Scientist: The target is Thoeris anti-defense 2-like domain-containing protein, with this sequence: MRFEDALAALKMGDAVARSGWNGTGMFIVLMPALYLPPFNTQDTARKVNDRTAKWIGKDTPLDCQPYIAMFTAQKQWQPGWVASQADLLADDWVVVPVEA

The starting antibody Fv, numbered sequentially along each chain, is: VH: EVQLQESGPSLVKPSQTLSLTCSVTGDSVTSLWWSWIRKFPGNKLEYMGYIDYSGETLYHPSLKSRISITRDTSKNQHYLQLSSVTTEDTATYYCANYNFTYWGEGTLVTVSA VL: DIVLTQSPATLSVTPGDSVSLSCRASQSVSQFLHWYQQKSHESPRLLIKYVDLRLSGIPSRFSGSGSGTDFTLSINSVETEDFGMYFCQQTYNEAFTFGGGTKLEIK

Folding the sequences together gives this model.
């Protein structure tokens, strides 16, 4: 499929890959927006952690817009995948199964 | 596990507004959007529209003048309003998540004088 | 709107038979064609997405094929639990549409 179709699949919550990545296990996903209350928020584990609070402050929420992330051949997540022009113009995009 | 449940009146009079609630429970589920679908007598399914994570909506063109989808994120609820109903709006109404893997049980709404 | 036409409307079979259900689109939907099962008094259940990607937990006797405008759901050796309605759905454009359904019933 073309990239515009791959993007539609990403928005549906599916993972996509280029078939030309030749079995590396790489794929991309759309990470949805994330809101976390400030580090100094009581009575919840779902809040800004100390690593992020170091940079934004203990009373600042995390208000994160959606982004595309890549699962690399090293089995690591790389936030902020950027499409090349070759990726945008490619027609070898495929939806791939991903175990949750 | 995510669970969805529709609720609201089962009988609505013509020209009134049909109002339904979808309640979402279970572990934290991040979703790109939440959808409403209805099934008419005779087994015809119609996609009605969605509301996304930012509160933006997209509606099926045939419903655009009568439909409103809203949400309350603090309650994990989404709402369907369909105004100026007729007997042709009699259907089973479902809510579903963005990839249609989780559906509510459905609620039958009858529009009758 | 993209019209999805399913045929046959009803398919009467004996358990153990193999069947094929057709879905035809009024225009190309690329690979954005999905299949649902709906049993009596239940909500729809997604079986196959993107033509041929079977969801986890769906039996291997279900398979999908096709492209563009012509799509097929195949059930190899129908079991008694498979009887019910089957719908195709396109998500190629934002005006998502469903087919009219095929009823799979016991002969």
């Amino acid at each position: 499929m073309r990239f515009e179709d791959a993007l539609a699949a990403l928005k549906m919550g599916d993972a996509v890959a280029r078939s030309g990545w030749n079995g590396t296990g790489m794929f991309i996903v759309l990470m949805p927006a994330l809101y976390l209350p400030p580090f100094n928020t009581q009575d919840t584990a779902r809040k800004v952690n100390d690593r992020t609070a170091k940079w934004i402050g203990k009373d600042t929420p995390l208000d994160c817009q959606p982004y595309i992330a890549m699962f690399t051949a090293q089995k690591q997540w790389q936030p902020g995948w950027v499409a090349s022009q070759a990726d945008l113009l490619a027609d070898d995009w495929v939806v791939v199964p991903v175990e949750a | 596990e995510v669970q969805l449940q529709e609720s609201g009146p089962s009988l609505v009079k013509p020209s009134q507004t049909l109002s339904l609630t979808c309640s979402v429970t279970g572990d934290s589920v991040t979703s790109l959007w939440w959808s409403w679908i209805r099934k008419f007598p005779g087994n015809k399914l119609e996609y009605m529209g969605y509301i996304d994570y930012s509160g933006e909506t997209l509606y099926h063109p045939s419903l655009k003048s009568r439909i409103s989808i809203t949400r309350d994120t603090s309650k994990n609820q989404h709402y369907l309003q369909l105004s100026s109903v007729t007997t042709e709006d009699t259907a089973t109404y479902y809510c579903a998540n963005y990839n249609f893997t989780y559906w509510g049980e459905g609620t039958l709404v009858t529009v009758s004088a | 709107d993209i019209v999805l036409t399913q045929s046959p409307a009803t398919l009467s079979v004996t358990p153990g038979d193999s069947v094929s259900l057709s879905c035809r689109a009024s225009q190309s939907v690329s690979q954005f064609l999905h299949w649902y099962q709906q049993k009596s008094h239940e909500s729809p259940r997604l079986l196959i997405k993107y033509v041929d990607l079977r969801l986890s937990g769906i039996p291997s006797r279900f398979s999908g094929s096709g492209s563009g405008t012509d799509f097929t759901l195949s059930i190899n050796s129908v079991e008694t639990e498979d009887f019910g309605m089957y719908f195709c759905q396109q998500t190629y454009n934002e005006a998502f549409t469903f087919g009219g359904g095929t009823k799979l019933e016991i002969k």

Colleague: All structures and effects here come from comparing computed predictions, not from measurements.

Scientist: What does light Phe32Leu do in CDR-L1?

Colleague: It is expected to enhance affinity, and becomes the current lead. Phenylalanine rests against target Asp5 and Ala8, while leucine only grazes them, and light Ser30 gains a hydrogen bond to Asp5. The smaller side chain may give that bond room to form.

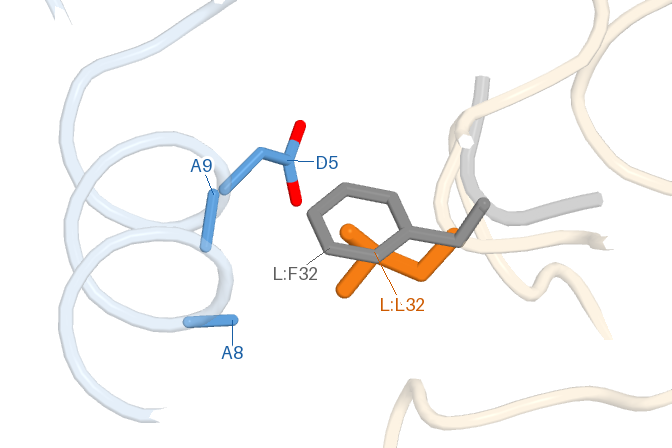
Light Phe32Leu beside target Asp5, Ala8 and Ala9, with the old side chain gray, the new one orange and target residues blue. Dashes in these pictures mark polar contacts in a single prediction; some don't hold up in repeat predictions, and the text doesn't count them.

Scientist: And light Leu53Tyr, in CDR-L2?

Colleague: The predicted effect is neutral, so leucine stays. Either side chain lies against target Val95, and the ring finds no additional partner.

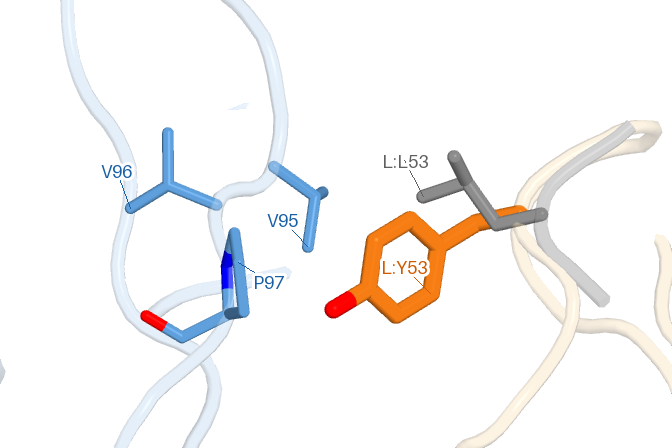
Light Leu53Tyr with target Val95, Val96 and Pro97.

Scientist: What about heavy Tyr53Asn/light Tyr92Lys?

Colleague: The pair is predicted to bind better, and both mutations join the current lead. Heavy 53, in CDR-H2, gives up contact with target Ala33 and Pro66. Light 92, in CDR-L3, goes from brushing target Asp5 to forming a salt bridge with it. That charge pairing is a plausible cause, though neither mutation appears alone.

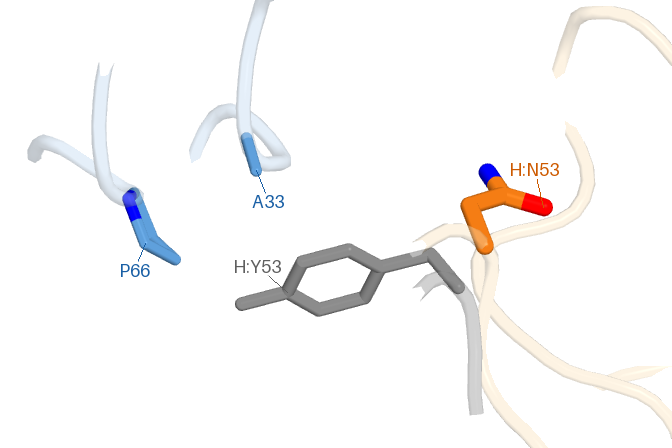
Heavy Tyr53Asn with target Ala33 and Pro66.

Scientist: Suppose CDR-H1 takes heavy Leu32Ile/Trp33Ile.

Colleague: That ranks about level and is not kept. Neither isoleucine holds a steady contact, whereas leucine meets target Pro32 and tryptophan meets Lys11 and Met12. Heavy Tyr98 loses target Gly13 but reaches Lys11, and light Thr91 settles against Met12, which may compensate.

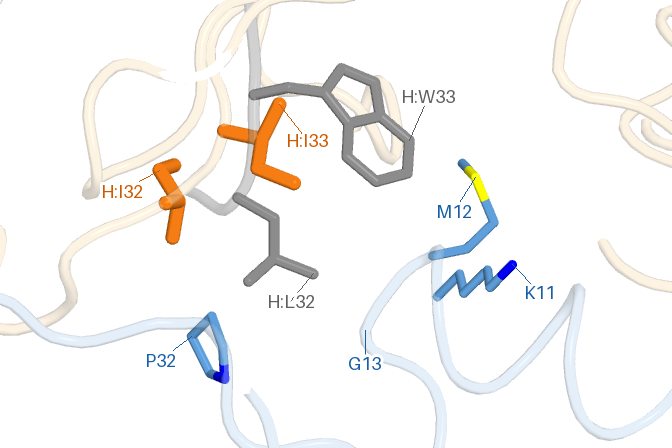
Heavy Leu32Ile/Trp33Ile with target Lys11, Met12, Gly13 and Pro32.

Scientist: How does light Tyr50Phe/Thr91Tyr fare?

Colleague: It ranks far worse. In CDR-L2, phenylalanine keeps tyrosine's contacts with target Ala9, Asp14 and Val95 and adds Met12, but lacks the hydroxyl that bonds to Asp14. Light Tyr91 presses on Met12, which threonine only skims. The missing bond, crowding around Met12, or both could be responsible.

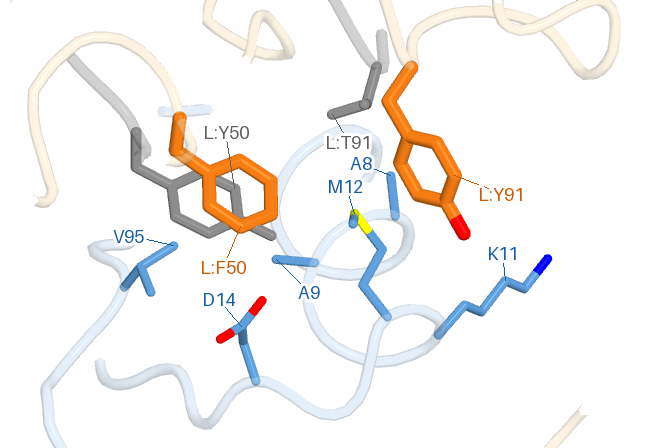
Light Tyr50Phe/Thr91Tyr with target Ala8, Ala9, Lys11, Met12, Asp14 and Val95.

Scientist: What happens with heavy Phe100Val/light Leu32Ile?

Colleague: The predicted effect is negative. The CDR-H3 phenylalanine lies against target Met12, and valine seems too short to reach it. Light Ile32 meets target Asp5 as leucine does. Heavy Asn53 gains target Pro32, while light Leu53 loses Val95. I suspect the lost cover over Met12, but the pairing leaves that open.

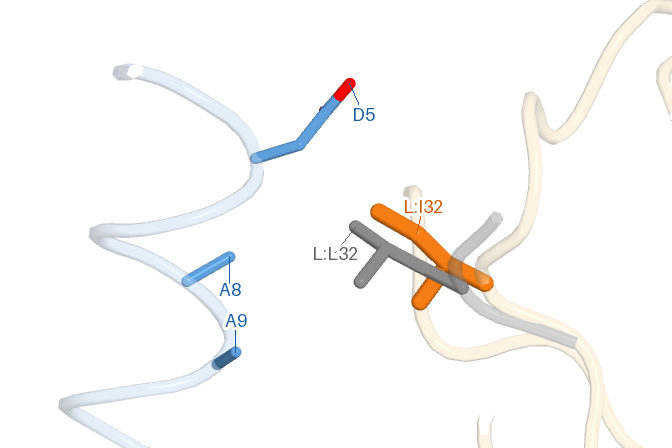
Light Leu32Ile with target Asp5, Ala8 and Ala9.

Scientist: And light Tyr50Leu by itself?

Colleague: It is expected to reduce affinity. Leucine still touches target Ala9, Asp14 and Val95, but cannot hydrogen bond to Asp14. The pose shifts, with CDR-H2 gaining target Ala33, Gln65 and Pro66 while other heavy loops lose contacts at Met12, Gly13 and Pro32. Tyrosine may help fix the antibody's orientation.

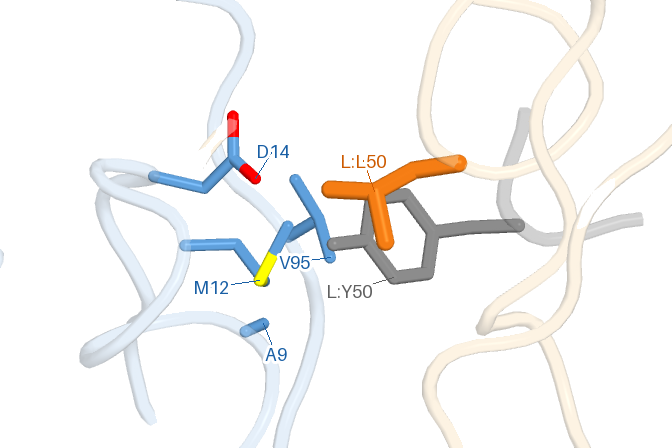
Light Tyr50Leu with target Ala9, Met12, Asp14 and Val95.

Scientist: What comes of heavy Tyr98Ser/light Lys92Arg?

Colleague: Predicted affinity is essentially unchanged, so the current lead stands. Arginine preserves the salt bridge to target Asp5. In CDR-H3, serine gives up tyrosine's packing against target Met12 and Gly13, only skimming Met12, while light Thr91 gains contact there. The ring appears dispensable.

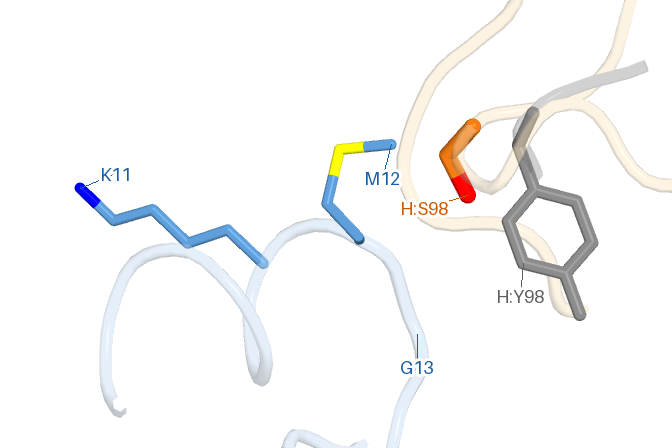
Heavy Tyr98Ser with target Lys11, Met12 and Gly13.

Scientist: And heavy Trp33Phe/Tyr98Ser?

Colleague: This variant ranks better and becomes the current lead. Phenylalanine keeps tryptophan's contact with target Met12 but releases Lys11. Serine now hydrogen bonds to the Met12 backbone, and heavy Leu32 gains target Lys11, Gly13 and Leu30. Smaller side chains may let these loops sit closer, though neither mutation can take sole credit.

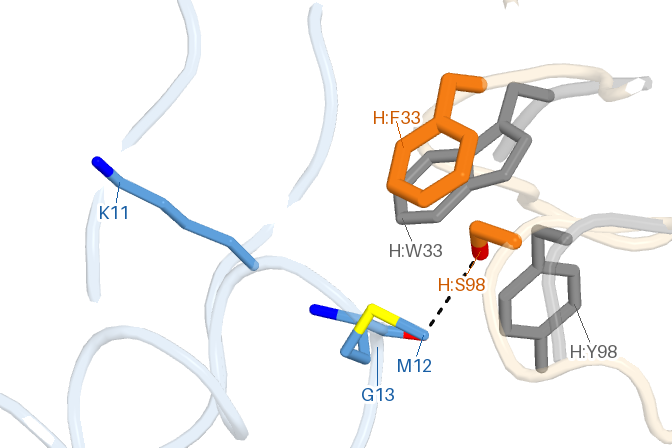
Heavy Trp33Phe/Tyr98Ser with target Lys11, Met12 and Gly13.

Scientist: What does light Tyr50Asn do?

Colleague: It is predicted to bind far worse. Asparagine still hydrogen bonds to target Asp14 and touches Val95, but loses the ring's packing against Ala9 and Asp14. Heavy Ser98 and Asn99 lose their bonds to the target Met12 backbone, and heavy Leu32 leaves Gly13. A hydrogen bond without the ring seems insufficient.

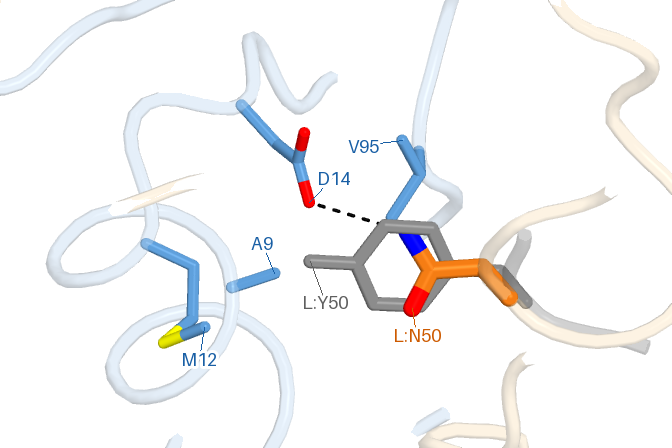
Light Tyr50Asn with target Ala9, Met12, Asp14 and Val95.

Scientist: How about heavy Asn53Leu/light Tyr50Phe?

Colleague: That ranks worse. Leucine makes firmer contact with target Pro32 than asparagine does, and phenylalanine retains the ring's packing. However, target Asp14 loses its hydrogen bonds from both light 50 and heavy Asn99, and light Phe96 leaves Met12. This again suggests the hydroxyl matters, although leucine may contribute.

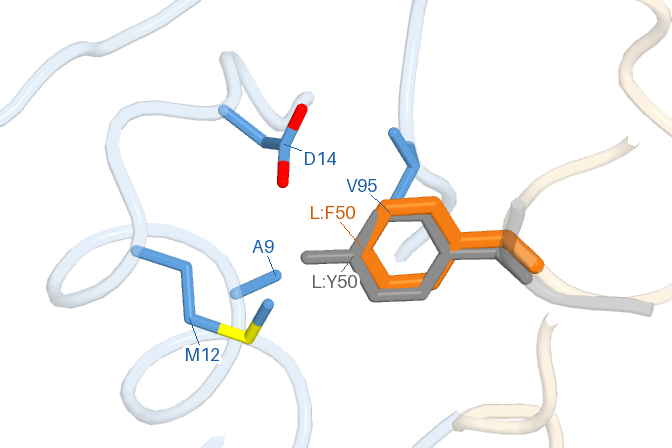
Light Tyr50Phe with target Ala9, Met12, Asp14 and Val95.

Scientist: What is the effect of heavy Ser31Gly/light Leu53Phe?

Colleague: The pair is expected to reduce affinity. Heavy 31 hardly reaches target Pro32 either way, while light 53 trades target Val95 for Val96 and Pro97. Light Lys49 fits closer to target Asp14, but heavy Ser98 and Asn99 lose their bonds to the Met12 backbone, and Asn99 its bond to Asp14. The contacts do not show which mutation disturbs CDR-H3.

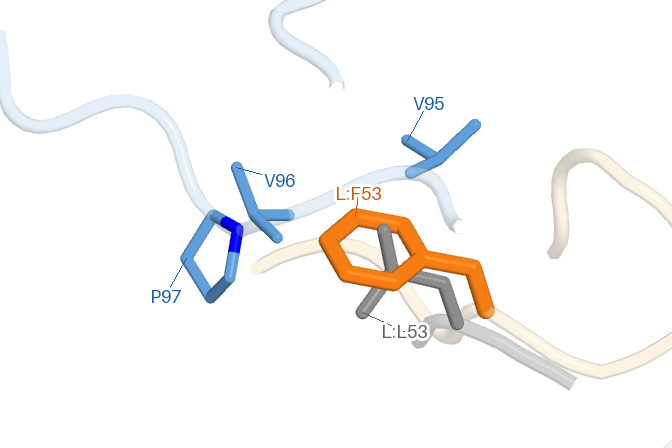
Light Leu53Phe with target Val95, Val96 and Pro97.

Scientist: And heavy Leu32Val/light Leu32Lys?

Colleague: The predicted effect is strongly negative. Valine keeps target Lys11 and Leu30 but loses Gly13 and Pro32. Lysine forms a salt bridge with target Asp5, yet light Ser30 and Lys92 lose their bonds to it. The new charge seems to displace existing partners, and a new bond from heavy Asn99 to the Gly13 backbone does not make up the difference.

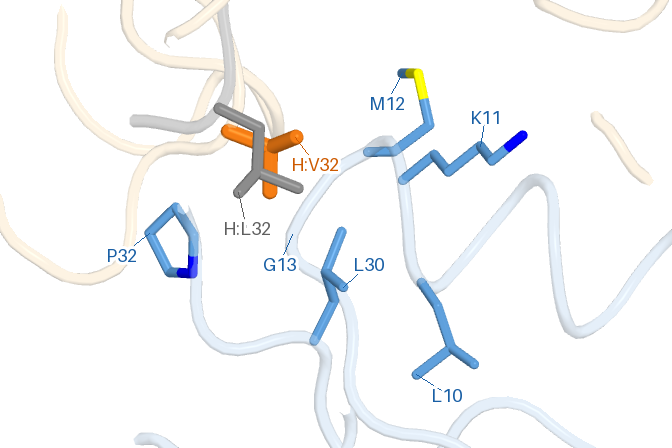
Heavy Leu32Val with target Leu10, Lys11, Met12, Gly13, Leu30 and Pro32.

Scientist: What about light Lys49Asn, in the framework?

Colleague: It ranks much the same, and lysine stays. The salt bridge to target Asp14 gives way to a glancing contact, so it apparently contributes little, perhaps because Asp14 has other partners.

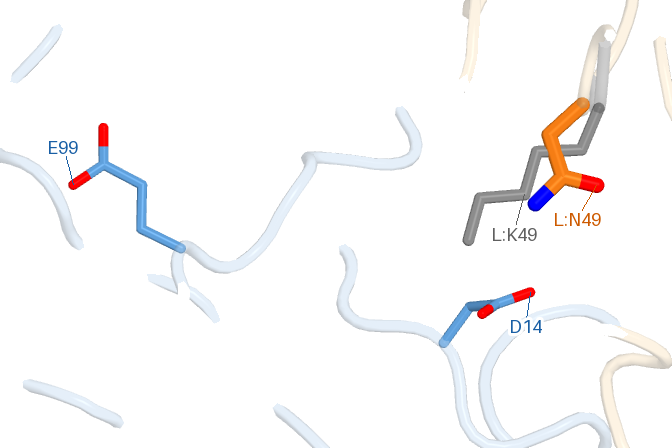
Light Lys49Asn with target Asp14 and Glu99.

Scientist: How does heavy Asn53Trp/light Leu32Phe compare?

Colleague: It is predicted to bind worse. The rings restore contacts, heavy 53 with target Ala33 and Pro66, and light 32 with Ala8. But light Ser30 loses its bond to target Asp5, heavy Asn99 its bond to Asp14, and heavy Leu32 its contact with Gly13. This fits the earlier suggestion that phenylalanine hinders the Ser30 bond.

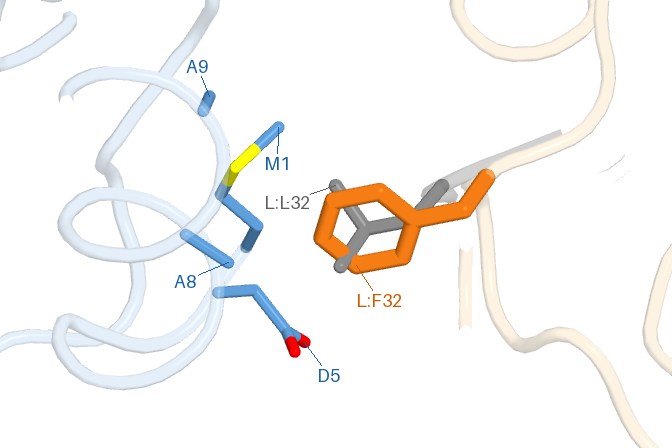
Light Leu32Phe with target Met1, Asp5, Ala8 and Ala9.

Scientist: What do heavy Ser98Met/light Tyr50Asp do together?

Colleague: They are expected to reduce affinity sharply. Aspartate replaces a hydrogen bond to target Asp14 with a likely repulsive negative charge, and loses Ala9. Methionine only brushes target Met12 and Gly13, without serine's backbone bond. Heavy Asn99 also loses its bonds to Met12 and Asp14.

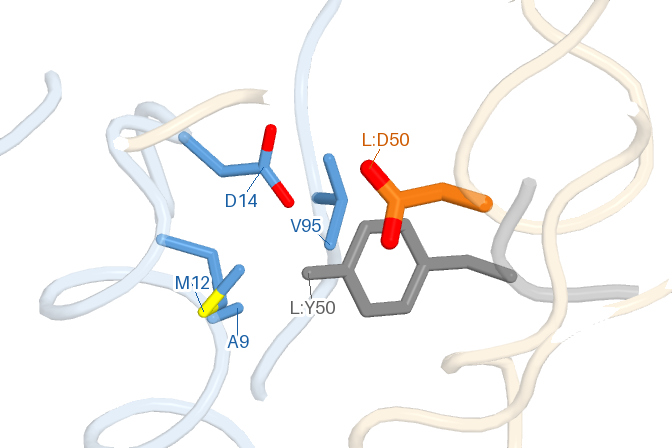
Light Tyr50Asp with target Ala9, Met12, Asp14 and Val95.

Scientist: And light Lys49Val/Tyr50Leu?

Colleague: That ranks far worse. The placement of the antibody is too uncertain to describe new contacts. Neither side chain can supply the former salt bridge or hydrogen bond to target Asp14, and removing both may be the cause.

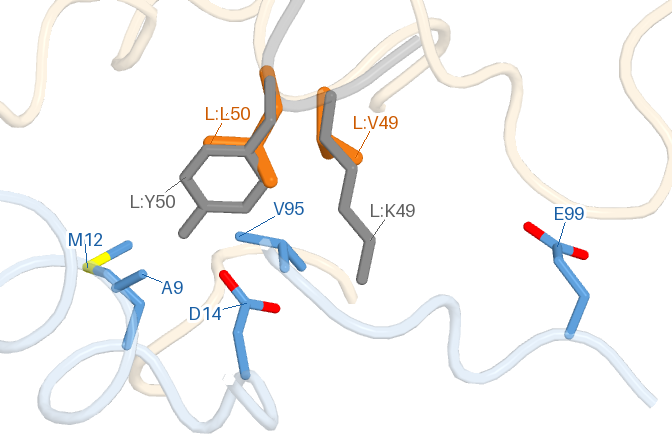
Light Lys49Val/Tyr50Leu with target Ala9, Met12, Asp14, Val95 and Glu99.

Scientist: Which design comes out best overall?

Colleague: The one carrying heavy Trp33Phe/Tyr53Asn/Tyr98Ser and light Phe32Leu/Tyr92Lys. It is predicted to bind far better than the start, with a confidently modelled interface: VH: EVQLQESGPSLVKPSQTLSLTCSVTGDSVTSLFWSWIRKFPGNKLEYMGYIDNSGETLYHPSLKSRISITRDTSKNQHYLQLSSVTTEDTATYYCANSNFTYWGEGTLVTVSA VL: DIVLTQSPATLSVTPGDSVSLSCRASQSVSQLLHWYQQKSHESPRLLIKYVDLRLSGIPSRFSGSGSGTDFTLSINSVETEDFGMYFCQQTKNEAFTFGGGTKLEIK

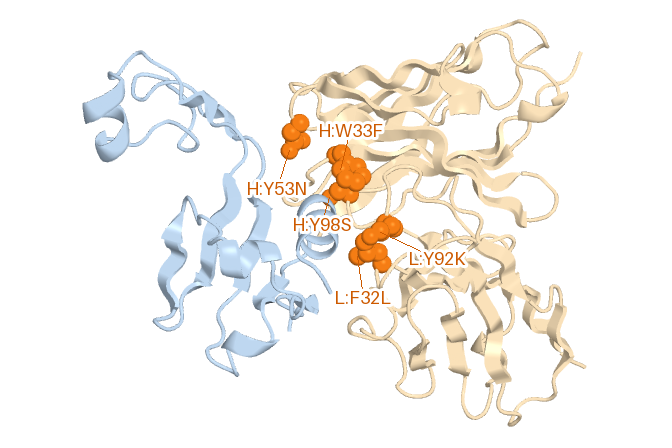
The final complex, with the target pale blue, the binder pale orange and side chains that differ from the start as orange spheres.

Scientist: So what does this target want from a binder?

Colleague: The predictions favor a close fit around target Asp5, Met12 and Asp14. At Asp5, they favor a positive residue at light 92 and a hydrogen bond from light Ser30, with leucine at light 32. Met12 suits a largely nonpolar surround of heavy Phe33 and Phe100 and light Thr91 and Phe96, while small, polar heavy Ser98 and Asn99 bond to its backbone. Heavy Leu32 covers nearby target Lys11, Gly13, Leu30 and Pro32.

Light Tyr50 has the clearest support, offering a ring for target Ala9 and Val95 and a hydroxyl for Asp14. Every variant replacing it ranks worse, whereas light Lys49 is more forgiving. The predictions argue against a negative charge beside Asp14, a second lysine competing for Asp5, and added bulk that gains peripheral contacts at the expense of the central hydrogen bonds.